# Shaping a minibinder against a DUF4258 protein

The target is a DUF4258 domain-containing protein from Paenibacillaceae, and the sequence shown may be one domain of it. The site of interest takes in a helical stretch, the neighboring loops and the C-terminal tail.

Target sequence: MEKTLFLKKVEEALDQQTLQMTEWASHAFWKAGFTTEHLRQLLLHPRKMTEDQEDGCEASYIIFGEKTKKAKVCISGGQVILVWLEYNKVPFIM

Starting binder, 87 residues: MSPLEKIDLLRKLARQGRHLMSVAVLIKHLLHRHVKSKKAKKELEDKAYKIHMEARRAKTKEEKQKVVEKLLELLEEVEEVVKKENQ

In silico complex, binder last:
Amino acid sequence: MEKTLFLKKVEEALDQQTLQMTEWASHAFWKAGFTTEHLRQLLLHPRKMTEDQEDGCEASYIIFGEKTKKAKVCISGGQVILVWLEYNKVPFIM
Amino acid sequence: MSPLEKIDLLRKLARQGRHLMSVAVLIKHLLHRHVKSKKAKKELEDKAYKIHMEARRAKTKEEKQKVVEKLLELLEEVEEVVKKENQ
Repeated sequence: MEKTLFLKKVEEALDQQTLQMTEWASHAFWKAGFTTEHLRQLLLHPRKMTEDQEDGCEASYIIFGEKTKKAKVCISGGQVILVWLEYNKVPFIM
Repeated sequence: MSPLEKIDLLRKLARQGRHLMSVAVLIKHLLHRHVKSKKAKKELEDKAYKIHMEARRAKTKEEKQKVVEKLLELLEEVEEVVKKENQ
């Protein structure tokens, strides 16, 4: 799957709130203090994307954000799944 | 914005039924900024984490509504602690 089509599917999943997370990714999301907006900024404004194979996925990419920030996203059975997230802890904003 | 005003904002966000994982994370933010008791903070944060994981798994409208109700209940507990600490 080409990068442009992949990102369109990711954006659709974010907009429709159907993006799935593995338990590992969800824990990283919680620890980082991440919100959906942080995730949207990372996934839809990549500095770089590299194809990374994932068993049972029709497509899989590592999406690189600013500095050391990155996430692995795959599509499996039409579902967009955040596989893992590496992100620095964000400041508490509330 | 006061912590009570922030709690009201989080109630409004929870009732929208969208971004429920983020609401749970924002409760964690509020707890770390505005709750002084280490015991209360940990207990409420643990509840927020459990709701966060339920929100991750919620698929149906009914499941999501149960998560909303739990977030609203937790926000009541958080409000109670904040009021007590600011007497």

All structures and outcomes here are computed, and none reflects a measured affinity. Each mutant is built from, and compared with, the best design so far, called the parent. The first parent is the starting binder, which has no reliably predicted position on the target. Substitutions always refer to the binder.

## Positions across the three helices

What does K6R do in helix 1?

Result: It is predicted to weaken binding and is dropped. Arginine keeps lysine's positive charge, but neither design docks reliably, so contacts cannot explain the difference.

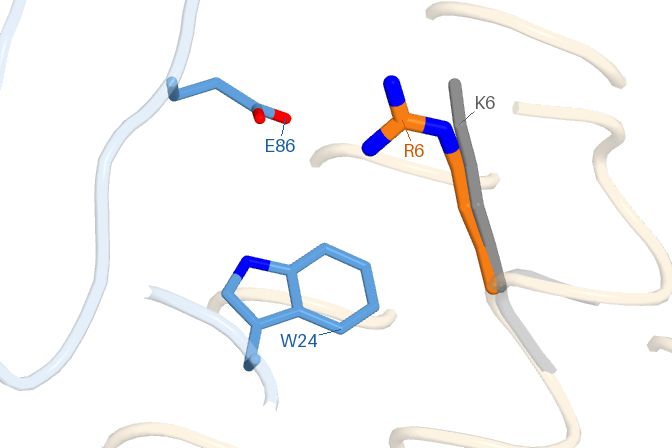
K6R near target Trp24 and Glu86, with the old binder laid onto the new pose; in close-ups the old side chain is gray, the new one orange and target residues blue. Only one of the repeated predictions is pictured each time, with dashes for its possible hydrogen bonds; the discussion ignores those that don't recur across predictions.

How does R57D, a charge reversal in helix 3, fare?

Result: Predicted binding is about the same, and the parent stays. The binder's placement remains uncertain, so this says little about the charge preferred here.

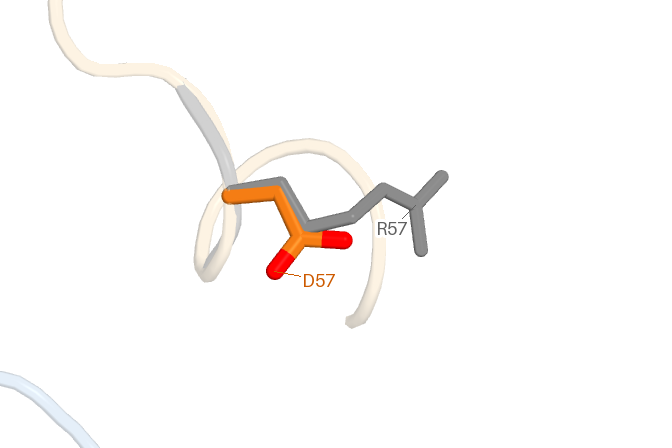
R57D, with no target residue close enough to be drawn.

What follows from S22A+E45A, in helices 2 and 3?

Result: The pair is predicted to weaken binding and is discarded. Two polar side chains shrink to methyl groups, but there is no trustworthy model of their contacts, and neither can be blamed separately.

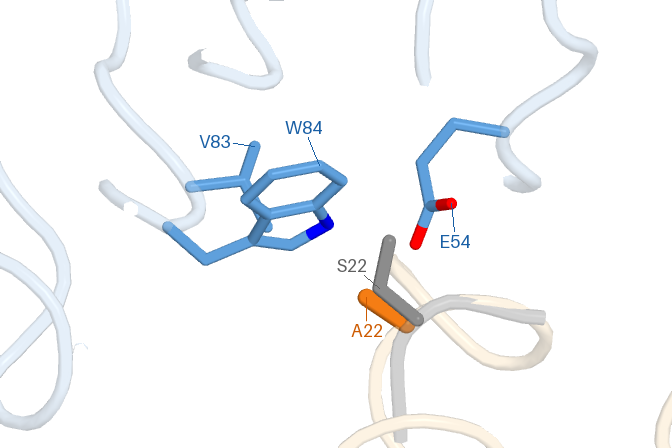
S22A near target Glu54, Val83 and Trp84, with the old binder laid onto the new pose.

What about R56H in helix 3?

Result: This substitution is predicted to strengthen binding greatly, and the mutant becomes the parent. A credible complex now appears, with binder His56 lying against target Met21, Glu23 and Ser26. The compact ring may fit where a long, flexible arginine does not, though there are no dependable earlier contacts to compare.

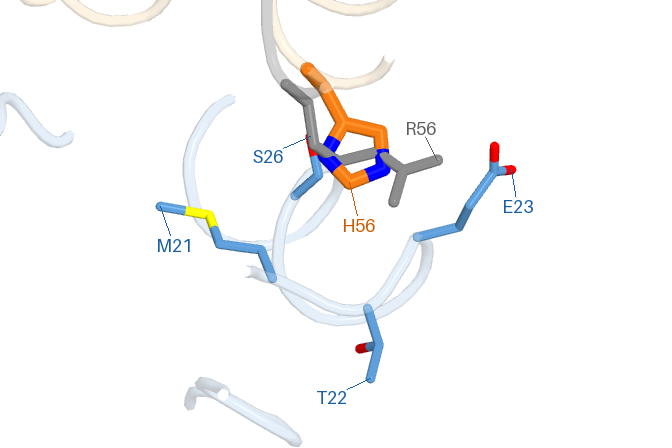
R56H with target Met21, Thr22, Glu23 and Ser26.

## Helix 2 and the target's loops and tail

What is the effect of R33V in helix 2?

Result: It is predicted to weaken binding, so Arg33 stays. The arginine rests on target Phe92, Ile93 and Met94 and hydrogen-bonds to the backbone of the last two. Valine touches only Phe92 and Met94, and binder Leu26 also loses Ile93. New contacts from binder Leu30 and Tyr49 evidently do not make up for a short, nonpolar side chain here.

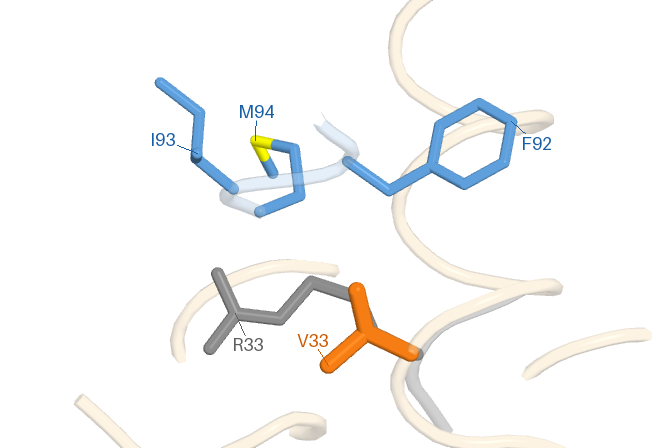
R33V with target Phe92, Ile93 and Met94.

How does H29V, one turn earlier, compare?

Result: The mutant is predicted to weaken binding sharply and is rejected. Binder His29 hydrogen-bonds to the backbone of target Gly33 and Ile93 while leaning on Phe92 and Met94. Valine keeps only Phe92, and binder Val25, Leu26 and Lys28 each lose a contact. With a nitrogen on either side of its ring, histidine probably ties the target's loop and tail together as valine cannot.

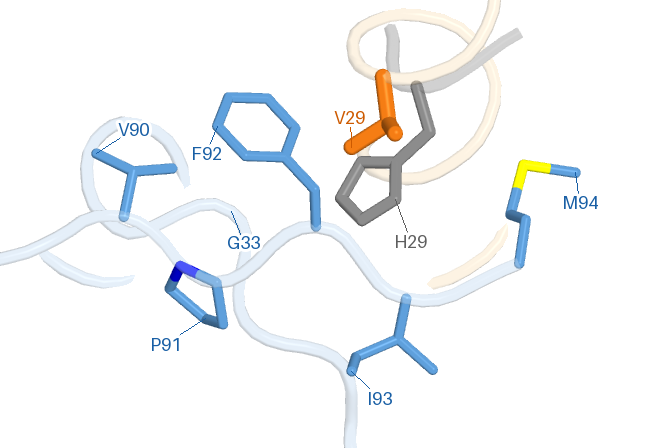
H29V with target Gly33 and the tail from Val90 to Met94.

What does S22D do near the start of helix 2?

Result: It is predicted to strengthen binding and joins R56H in the parent. Like serine, aspartate touches target Thr35 and hydrogen-bonds to both the side chain and backbone of Thr36, but it also packs against Thr36. A carboxylate is a good acceptor, which may suit these threonine donors. Elsewhere, binder Tyr49 gains packing on target His27, while binder Met21 and Val25 leave target Phe29 and binder His19 loses its hydrogen bond to Thr36.

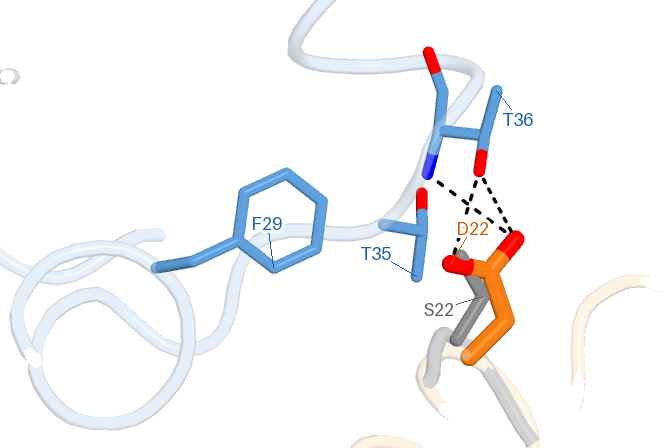
S22D with target Phe29, Thr35 and Thr36.

And L9F, in helix 1?

Result: Predicted binding hardly moves, so Leu9 is retained. Leucine only grazes target Met94, whereas phenylalanine settles against it. Extra nonpolar contact at this spot seems to be worth little.

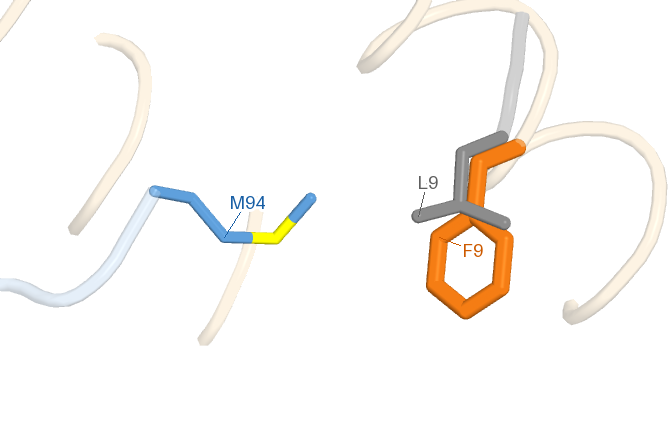
L9F with target Met94.

## Helix 3 and its neighbors

What happens with E45S+Y49W, both in helix 3?

Result: Together they are predicted to weaken binding severely, and neither is kept. Binder Glu45 lies against target Trp30, which serine scarcely reaches. Tryptophan at 49 still contacts target His27 and Trp30 but lacks tyrosine's hydrogen bond to His27. Binder His52 also loses its bond to the target Ser26 backbone, and binder His19 leaves Thr36. Either substitution could be responsible.

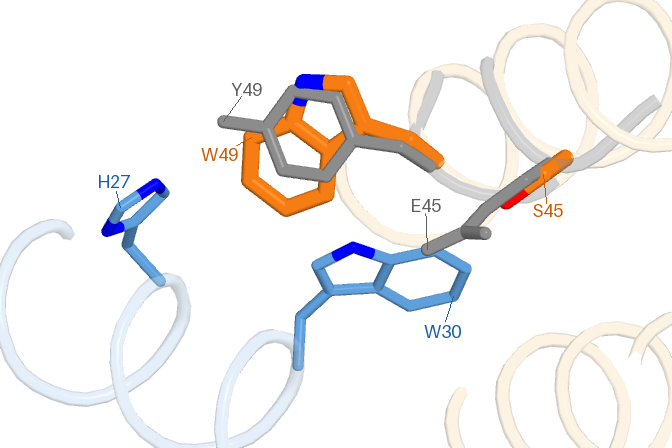
Y49W and E45S with target His27 and Trp30.

How does L30F+R57G, spanning helices 2 and 3, fare?

Result: The pair leaves predicted binding essentially unchanged and is not adopted. Either side chain at 30 only brushes target Met94. Glycine removes binder Arg57's salt bridge to target Glu23, while binder Met53 gains contact with Glu23 and contacts along the tail shift. The salt bridge may be dispensable, or its loss may be offset.

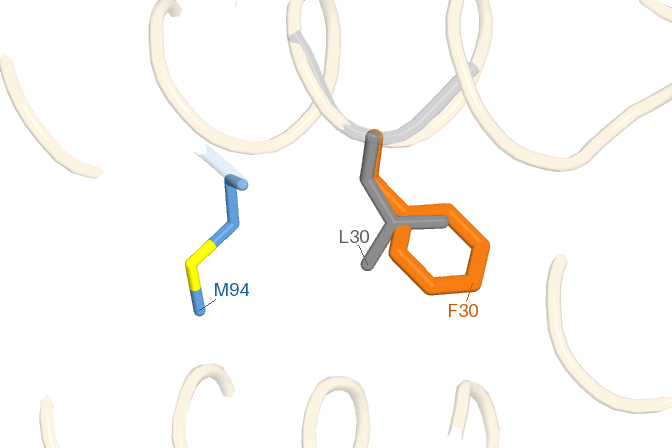
L30F with target Met94.

What does H52Y do in helix 3?

Result: No clear change in binding is predicted, and the parent stands. Tyrosine preserves histidine's hydrogen bond to the target Ser26 backbone and its contact with Trp30, and adds packing on Ser26. Gains and losses elsewhere, including the loss of binder Glu45's contact with Trp30, may cancel out.

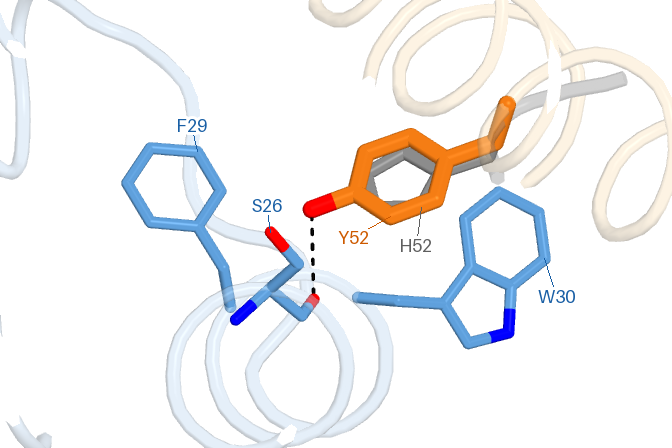
H52Y with target Ser26, Phe29 and Trp30.

## Along helix 2

What is the effect of D22L?

Result: Leucine is predicted to weaken binding greatly, so Asp22 remains. The new side chain touches target Thr35 but gives up the packing and both hydrogen bonds with Thr36. Binder Leu26 also comes away from Thr35 and Ile93. This spot appears to need a polar partner.

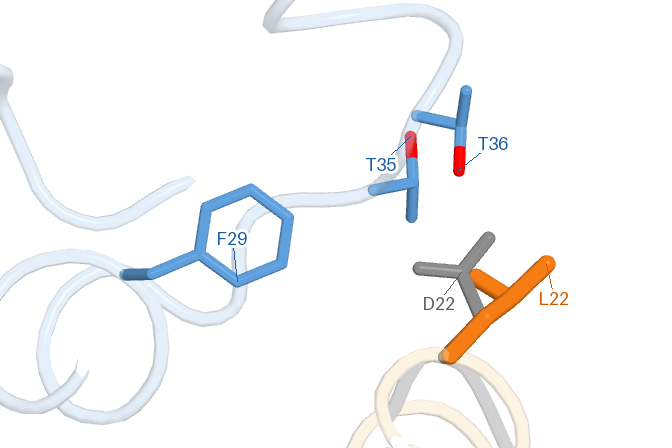
D22L with target Phe29, Thr35 and Thr36.

What about D22N+A24V?

Result: This mutant is predicted to weaken binding by a wide margin and is set aside. Asparagine keeps contact with both target threonines and the bond to the Thr36 backbone, but loses the bond to its side chain. Valine presses on target Trp30, which alanine only skims. The missing bond is a plausible cause, since serine and aspartate both make it, but the added bulk at 24 could also contribute.

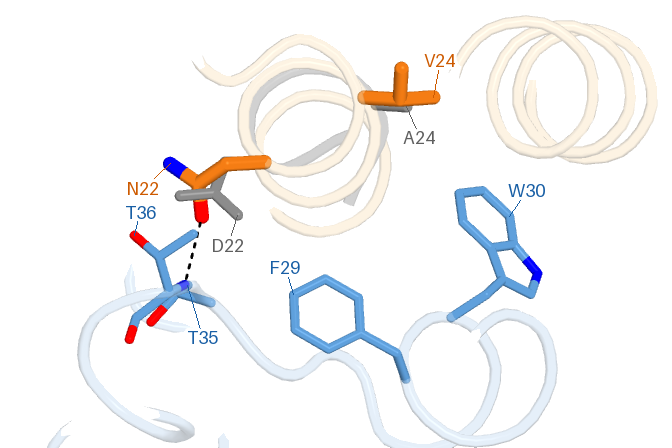
D22N and A24V with target Phe29, Trp30, Thr35 and Thr36.

How does R33K compare with the parent?

Result: Predicted binding is about level, and arginine is kept. Lysine still lies on target Phe92 and Met94 but makes neither of arginine's backbone hydrogen bonds. Valine lacks those bonds too and fares worse, so length or positive charge probably matters more here than the bonds themselves.

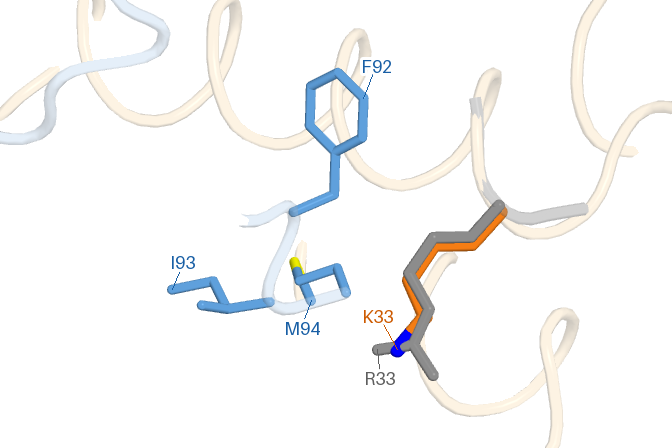
R33K with target Phe92, Ile93 and Met94.

## Helix 3 and the target's helical face

What comes of H52F+R57Y?

Result: The pair is predicted to strengthen binding, and both substitutions enter the parent. Binder Phe52 trades histidine's backbone hydrogen bond for packing across target Ser26, Phe29 and Trp30, a largely aromatic patch suited to a nonpolar ring. Binder Tyr57 replaces the salt bridge to target Glu23 with a hydrogen bond. Binder His56 gains a hydrogen bond to Ser26, binder Val25 returns to target Phe29, and binder Met53 shifts from Ser26 to Glu23. Neither substitution is tested alone, so the credit cannot be divided.

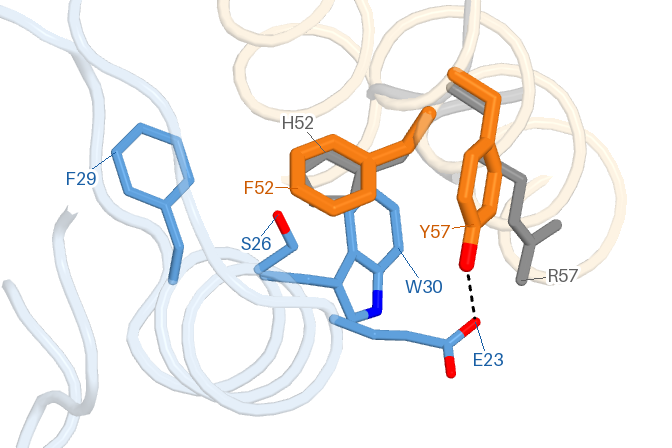
H52F and R57Y with target Glu23, Ser26, Phe29 and Trp30.

What does E45G do?

Result: It is predicted to weaken binding and is not carried forward. Glycine all but loses glutamate's contact with target Trp30, and binder Arg33 drops its bond to the Ile93 backbone. Like serine, glycine seems too short to cover the indole ring, and it may also loosen the helix.

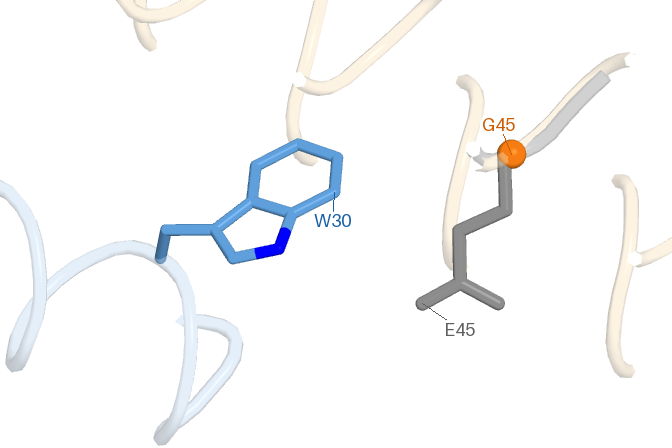
E45G with target Trp30.

## What the target wants

The best design carries S22D+H52F+R56H+R57Y. It has a confidently modelled interface and is predicted to bind far more strongly than the starting binder.

Final sequence: MSPLEKIDLLRKLARQGRHLMDVAVLIKHLLHRHVKSKKAKKELEDKAYKIFMEAHYAKTKEEKQKVVEKLLELLEEVEEVVKKENQ

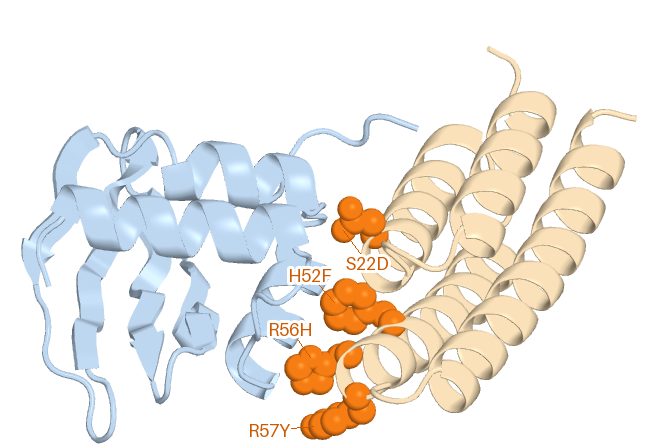
The final complex, with the target pale blue, the binder pale orange and the side chains that differ from the start as orange spheres.

On helix 2, the predictions favor a small polar residue at 22 that hydrogen-bonds to both the backbone and side chain of target Thr36, with aspartate the best tried. They favor histidine at 29 to bridge target Gly33 and Ile93, and a long, positive side chain at 33 along the tail.

On helix 3, they favor histidine at 56, against target Met21 and Ser26, and phenylalanine at 52, over Phe29 and Trp30, together with tyrosine at 57, facing Glu23. Binder Glu45 and Tyr49 are best retained to cover target Trp30 and hydrogen-bond to His27.

The predictions argue against leucine at 22, valine at 29 or 33, glycine at 45, and the pairs E45S+Y49W and D22N+A24V. Larger rings at 9 or 30, near target Met94, show no computed benefit in the mutants tried.